User: The target is a putative PadR family transcriptional regulator from Actinomycetes.

Target sequence: MADQTWPGDWLRGPLVLAVMRILLDGPTYGYAIGTRLEEAGLGSIKGGTLYPLLSRLDASGLVVTQWEQGEGGPGRKYFELTPEGRADFAARSAQWCEFARLTTTFIGEAGS

Starting nanobody, numbered sequentially along the chain: QVKLEESGGGLVQAGGSLRLSCAASERTVVLLDMAWFRQAPGAEREFVAVITSTRLRTYYADSVKGRFTISRDNAKVTVYLQMNNLKREDTAVYFCAVEDPERGDGFNDKFGYWGQGTQVTVSS

Predicted starting complex, target first:
Amino acid sequence: MADQTWPGDWLRGPLVLAVMRILLDGPTYGYAIGTRLEEAGLGSIKGGTLYPLLSRLDASGLVVTQWEQGEGGPGRKYFELTPEGRADFAARSAQWCEFARLTTTFIGEAGS
Amino acid sequence: QVKLEESGGGLVQAGGSLRLSCAASERTVVLLDMAWFRQAPGAEREFVAVITSTRLRTYYADSVKGRFTISRDNAKVTVYLQMNNLKREDTAVYFCAVEDPERGDGFNDKFGYWGQGTQVTVSS
Repeated sequence: MADQTWPGDWLRGPLVLAVMRILLDGPTYGYAIGTRLEEAGLGSIKGGTLYPLLSRLDASGLVVTQWEQGEGGPGRKYFELTPEGRADFAARSAQWCEFARLTTTFIGEAGS
Repeated sequence: QVKLEESGGGLVQAGGSLRLSCAASERTVVLLDMAWFRQAPGAEREFVAVITSTRLRTYYADSVKGRFTISRDNAKVTVYLQMNNLKREDTAVYFCAVEDPERGDGFNDKFGYWGQGTQVTVSS
């Protein structure tokens, strides 16, 4: 389970929701998001996929990206879900869950 | 390939002002954080200012806070550093930098694209 590799086409849709789901638990860093995705069984998500996704969420107003204050300059870049992002997650996750339920049922009919 | 070109450096008397500009070759840079660093002779390169891509949040080194202002113009794919009340300690080569999404989360490692630098010299 933890070392699953999924087709990239399958992850494109739900990966955004998975990232936002992680951010519901509070602000965190890109490394920690990657770790949580892997622990959830979604595979090892590369920075070239994860950071552009976070940037698009920020541009849409769903995530805030900030540099933490460090000694002598900024520390790590961290990400936080906005109130708009929480609302968007609630709506889109409900929509995704229904889509996944219908799709799974329909595809499963071929196996019966 | 991202190319960065700084301009606006020069010689200025203490208390004076300069405005640095840095133009990027690729429009995709508007999606990335942009920063200024500086390096005095014999010193390590140090952070000066950073501006984020979307909300235009700004962060400054303590030594320049209140005197320097970073801004960006995404239509021109350009970042600026307005330097006021310049001091002799501000003398350095100033480098424009842009983040590389493939790098880690740490600020010192995040910037993968750099300009050639522009000299700023503050005379007493």

All structures and binding effects here are computed estimates, and none has been tested by experiment.

In the first round, does binding get worse or better with the nanobody swap R55T?

Advisor: Better, according to the predictions. In CDR2, R55 forms a salt bridge with the target's D58 and hydrogen-bonds to the backbone of its V63. T55 gives up both and rests against the target's V64, which may suit a short, branched side chain.

Nearby, the binder's R57 gains a hydrogen bond to the target's Q66, while T54 stops packing on the target's D58 and A59. In CDR3, D105 gains packing on the target's Y51 and E102 loses a hydrogen bond to its G48, so the benefit may reflect a wider resettling. R55T is carried forward.

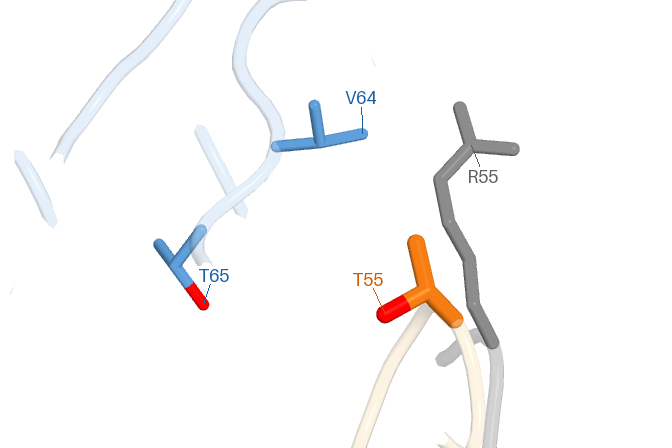
R55T near the target's V64 and T65, with the old binder laid onto the new pose, the old side chain gray, the new one orange and target residues blue. Dashes in these pictures mark polar contacts in a single prediction; the text goes by what most predictions agree on, which may be fewer bonds.

User: Say what T54S and G106D together do to the interaction.

Advisor: They are predicted to tighten it. In CDR2, S54 keeps the hydrogen bond that T54 makes to the target's D58. In CDR3, G106 only brushes the target's W67, G75 and R76, whereas D106 forms a salt bridge with R76. That charge pair is a plausible cause, but neither swap is tried alone, so neither can take the credit. Both stay.

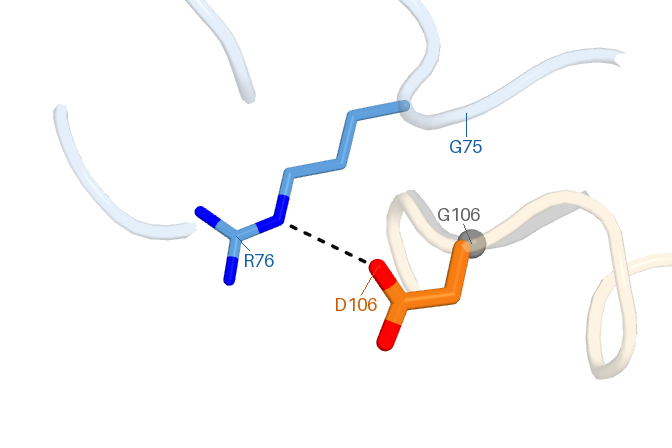
G106D beside the target's G75 and R76.

User: Is the R57S variant a stronger binder than the best design so far, or a weaker one?

Advisor: A weaker one, by prediction. R57 in CDR2 both lies against the target's Q66 and hydrogen-bonds to it. Serine is probably too short for either job and hardly reaches Q66. Arginine stays.

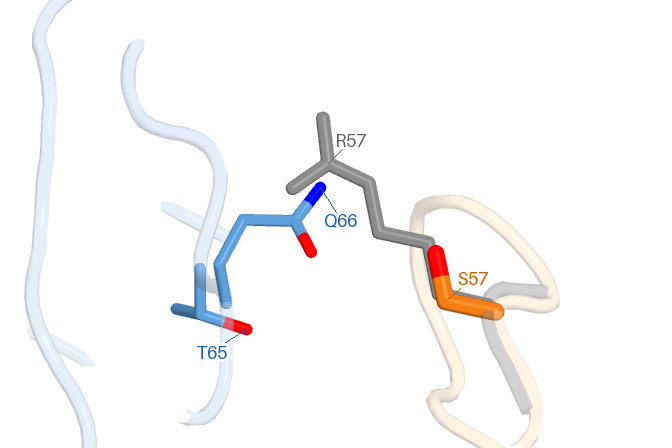
R57S beside the target's T65 and Q66.

User: Is binding impaired by D105S?

Advisor: Yes, it's predicted to be severely impaired. D105 in CDR3 nestles among the target's Y29, G30, Y51 and R76. It hydrogen-bonds to Y51 and to the backbone of G30 and Y31, and its own backbone pairs with that of the target's K77.

Serine keeps only the hydrogen bonds to Y51 and K77, and the binder's E102 also comes away from the target's P52. One hydroxyl apparently cannot replace a carboxylate that accepts several hydrogen bonds at once. The swap is dropped.

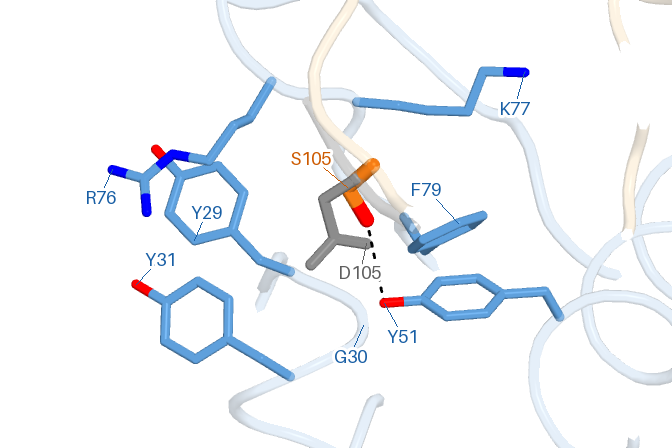
D105S among target residues including G30, Y31, Y51 and K77.

User: Does binding get worse or better with D105Q?

Advisor: Much worse, the predictions suggest. No reliable bound arrangement emerges, so there are no new contacts to describe. Glutamine is longer than aspartate and uncharged, and may be unable to reproduce its bonds to the target's G30, Y31 and Y51. D105 remains.

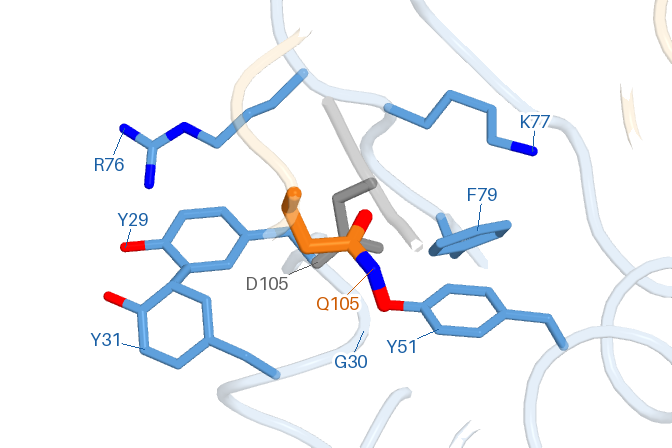
D105Q with target residues including G30, Y31 and Y51.

User: What does F107K do to the interaction?

Advisor: It loosens it greatly in the model. F107 in CDR3 lies against the target's W67 and P74 and pairs backbones with its G75. Lysine keeps those contacts and adds a hydrogen bond to the backbone of P74.

Elsewhere some contacts appear, but the binder's F47, E102 and D105 lose their packing on the target's G73, P52 and G30, respectively. A flexible, charged chain is probably a poor substitute for an aromatic ring between tryptophan and proline. F107 is kept.

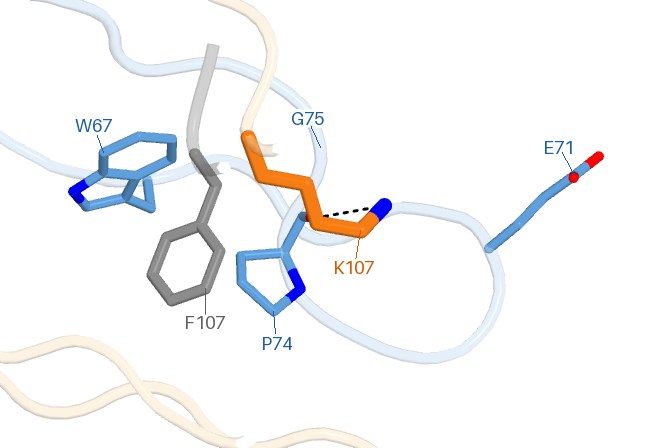
F107K near the target's W67, P74 and G75.

User: Is the Y59S variant stronger or weaker than the best design so far?

Advisor: Neither; it's expected to bind about equally. Y59 in CDR2 packs against the target's W67 and hydrogen-bonds to its backbone. Serine loses both contacts but finds a hydrogen bond to the target's Q69, which may compensate. With no clear gain, Y59 stays.

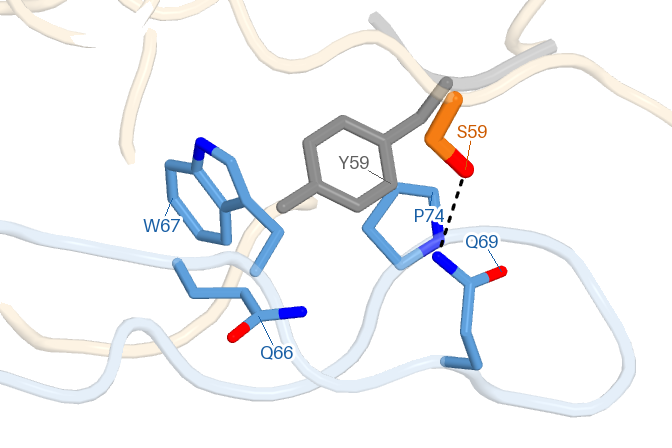
Y59S near the target's W67 and Q69.

User: Does D105G impair binding?

Advisor: Yes, heavily, as predicted here, and the complex cannot be modeled with confidence. Glycine removes the side chain that bonds to the target's G30, Y31 and Y51, and may also make the loop floppier. With serine and glutamine faring badly too, this site seems to need aspartate's particular length and charge. The swap is discarded.

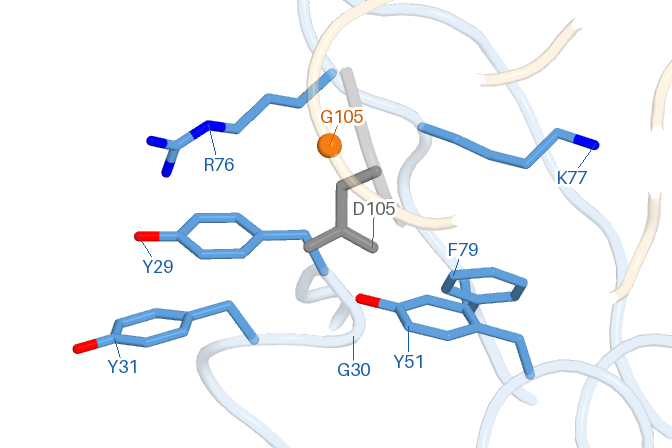
D105G laid onto the earlier design's pose, near the target's G30, Y31 and Y51.

User: Is binding worse or better with Y59F?

Advisor: Worse, in the model. Without the hydroxyl, the hydrogen bond to the target's W67 disappears, and the ring packs against its P74 instead. Since serine is tolerated, a hydrogen-bonding group may matter more here than a ring. Y59 is retained.

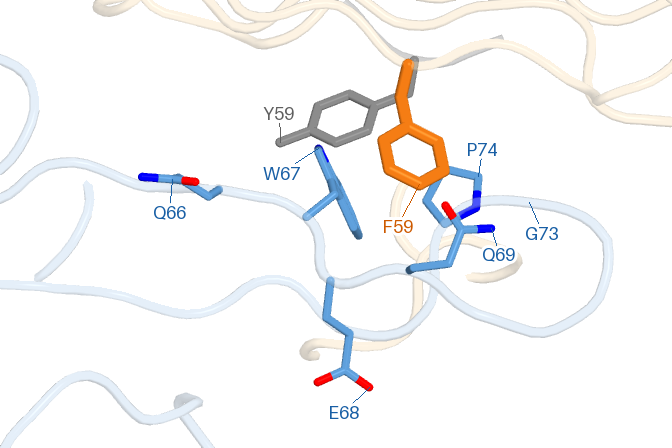
Y59F near the target's W67 and P74.

User: Say what G104R does to the interaction.

Advisor: It's predicted to loosen it sharply. G104 in CDR3 only grazes the target's Y51, and arginine does no more than graze its Y31. Packing on the target's R76 passes from the binder's D105 to D106, and E102 loses its contact with the target's P52. A large side chain may distort the loop next to D105. Glycine stays.

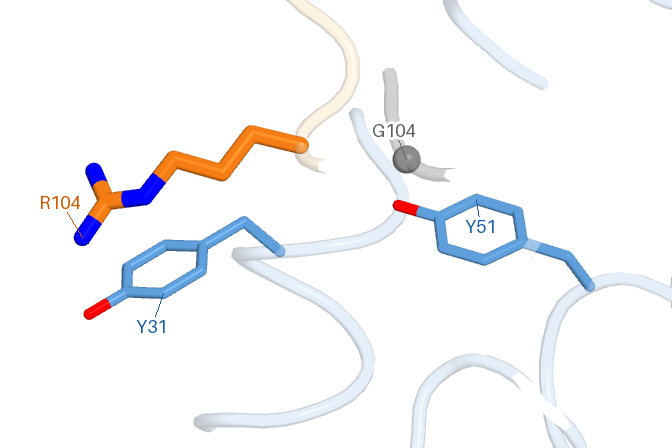
G104R near the target's Y31 and Y51.

User: Which describes the R103S variant, a stronger binder or a weaker one?

Advisor: Neither; predicted binding is about the same. R103 in CDR3 has only a marginal contact with the target's Y51, and serine has no lasting contact at all, so there seems little to lose. The swap isn't adopted.

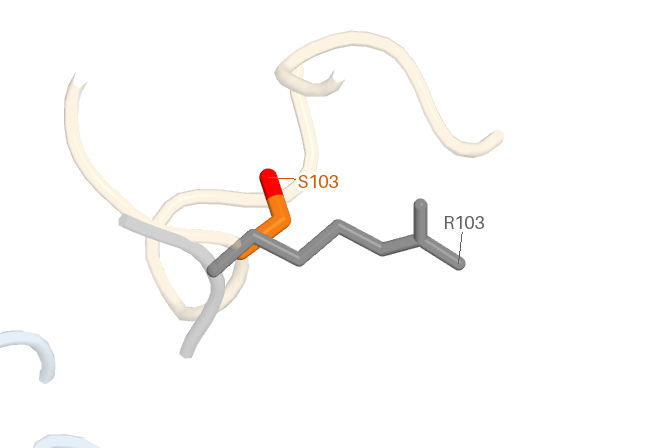
R103S, with no target residue close enough to be drawn.

User: Is binding impaired by G104L?

Advisor: Yes, it's predicted to suffer, though less than with arginine. Like glycine, leucine just skims the target's Y51. The binder's F111 gains packing on the target's W67, and E102 shifts from the target's P52 to its G48. Both replacements cost the P52 contact, suggesting that the loop's shape depends on glycine's small size or flexibility. G104 remains.

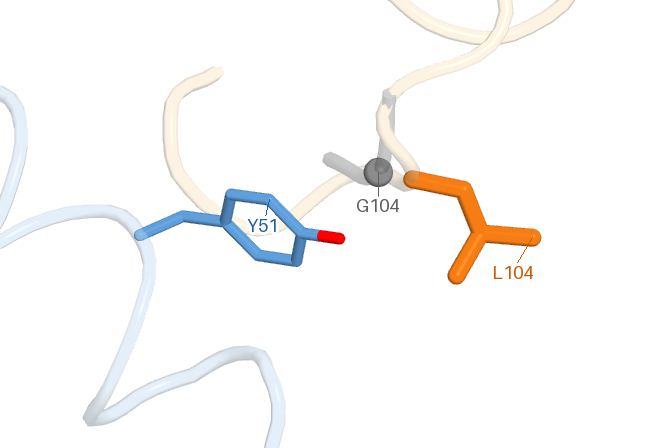
G104L beside the target's Y51.

User: Does binding get worse or better with R57F?

Advisor: Far worse, by prediction, with no trustworthy pose to inspect. Phenylalanine's side chain cannot supply arginine's hydrogen bond to the target's Q66. Together with the serine result, this suggests the position needs both reach and a polar tip. R57 is kept.

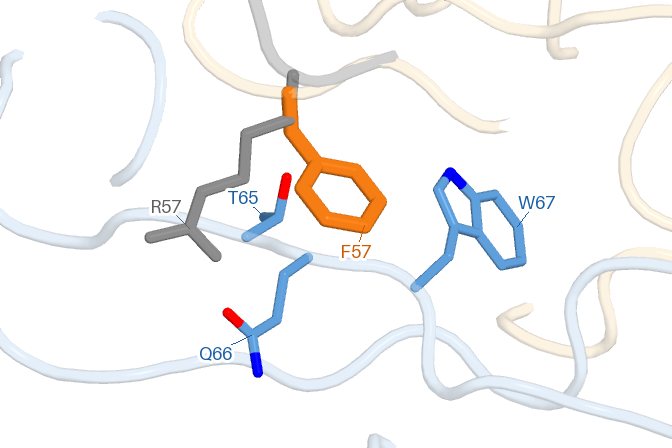
R57F laid onto the earlier design's pose, near the target's T65, Q66 and W67.

User: What does K110Q do to the interaction?

Advisor: It loosens it considerably in the model. Lysine and glutamine at this CDR3 position both lie against the target's W67, and the only contact lost is the binder's D105 packing on the target's R76. The contacts don't explain so large a drop, although lysine's positive charge may favor the tryptophan ring. K110 stays.

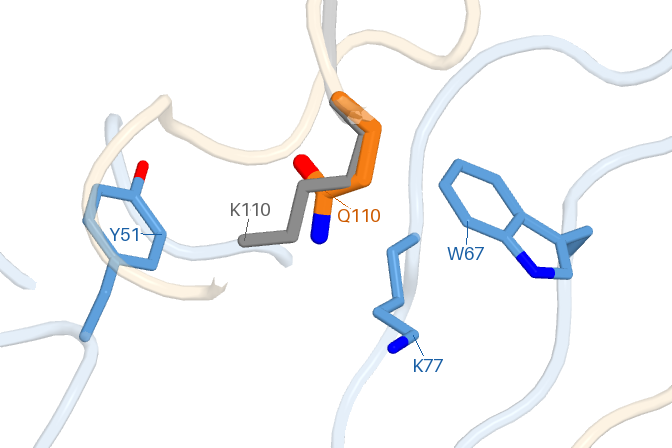
K110Q near the target's Y51, W67 and K77.

User: Is the E99W variant stronger or weaker than the best design so far?

Advisor: Much weaker, as predicted, and no dependable pose is found. E99 in CDR3 forms a salt bridge with the target's K77. Tryptophan removes the negative charge and adds bulk, either of which could be responsible. E99 is retained.

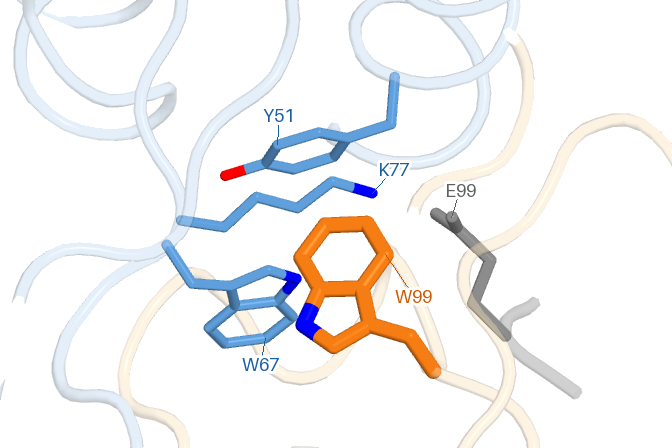
E99W near the target's Y51, W67 and K77.

User: Is binding impaired by L31F?

Advisor: Not at all; it's predicted to be enhanced. In the best design so far, L31 in CDR1 scarcely meets the target's A59. Phenylalanine packs against it, probably because the larger ring spans the gap to that small nonpolar side chain. L31F is carried forward.

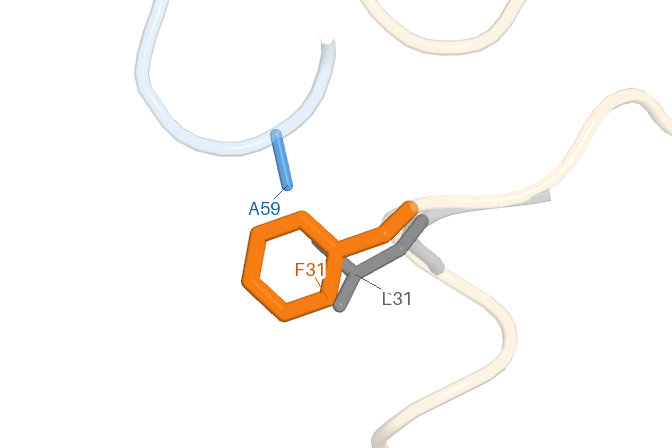
L31F beside the target's A59.

User: Which design is best overall, and what does this target want from a binder?

Advisor: The best combines L31F, T54S, R55T and G106D. It has a confidently modeled interface and is predicted to bind far better than the starting nanobody.

Final sequence: QVKLEESGGGLVQAGGSLRLSCAASERTVVFLDMAWFRQAPGAEREFVAVITSSTLRTYYADSVKGRFTISRDNAKVTVYLQMNNLKREDTAVYFCAVEDPERGDDFNDKFGYWGQGTQVTVSS

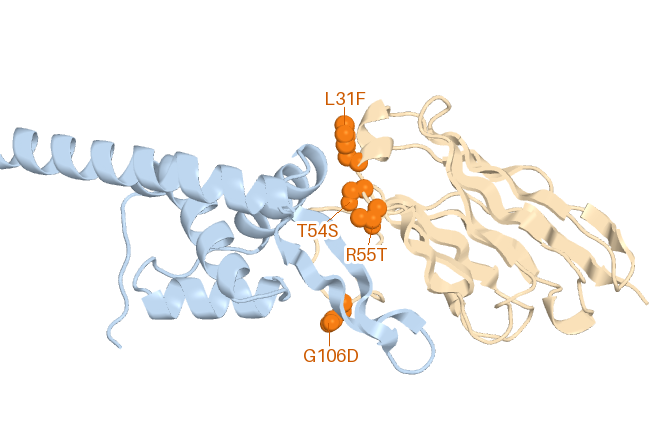
The final complex, with the target pale blue, the binder pale orange and the side chains that differ from the start as orange spheres.

The predictions favor a CDR3 anchored by D105, bonded to the target's G30, Y31 and Y51, with a glycine before it. They favor acidic side chains facing the target's basic ones: E99 at K77 and, less certainly, D106 at R76. Around the target's W67, they prefer aromatic F107 and positively charged K110. The binder's D33 and F47 also make contacts but are never varied.

In CDR2, they favor a compact threonine at 55 against the target's V64, a long polar arginine at 57 for its Q66, and a hydroxyl at 59, with another at 54 bonding to its D58. In CDR1, they favor a large nonpolar ring at 31 against the target's A59.

The changes they disfavor are replacing D105, adding bulk at 104, putting lysine at 107, removing the charge at 57, 99 or 110, and leaving a ring without its hydroxyl at 59.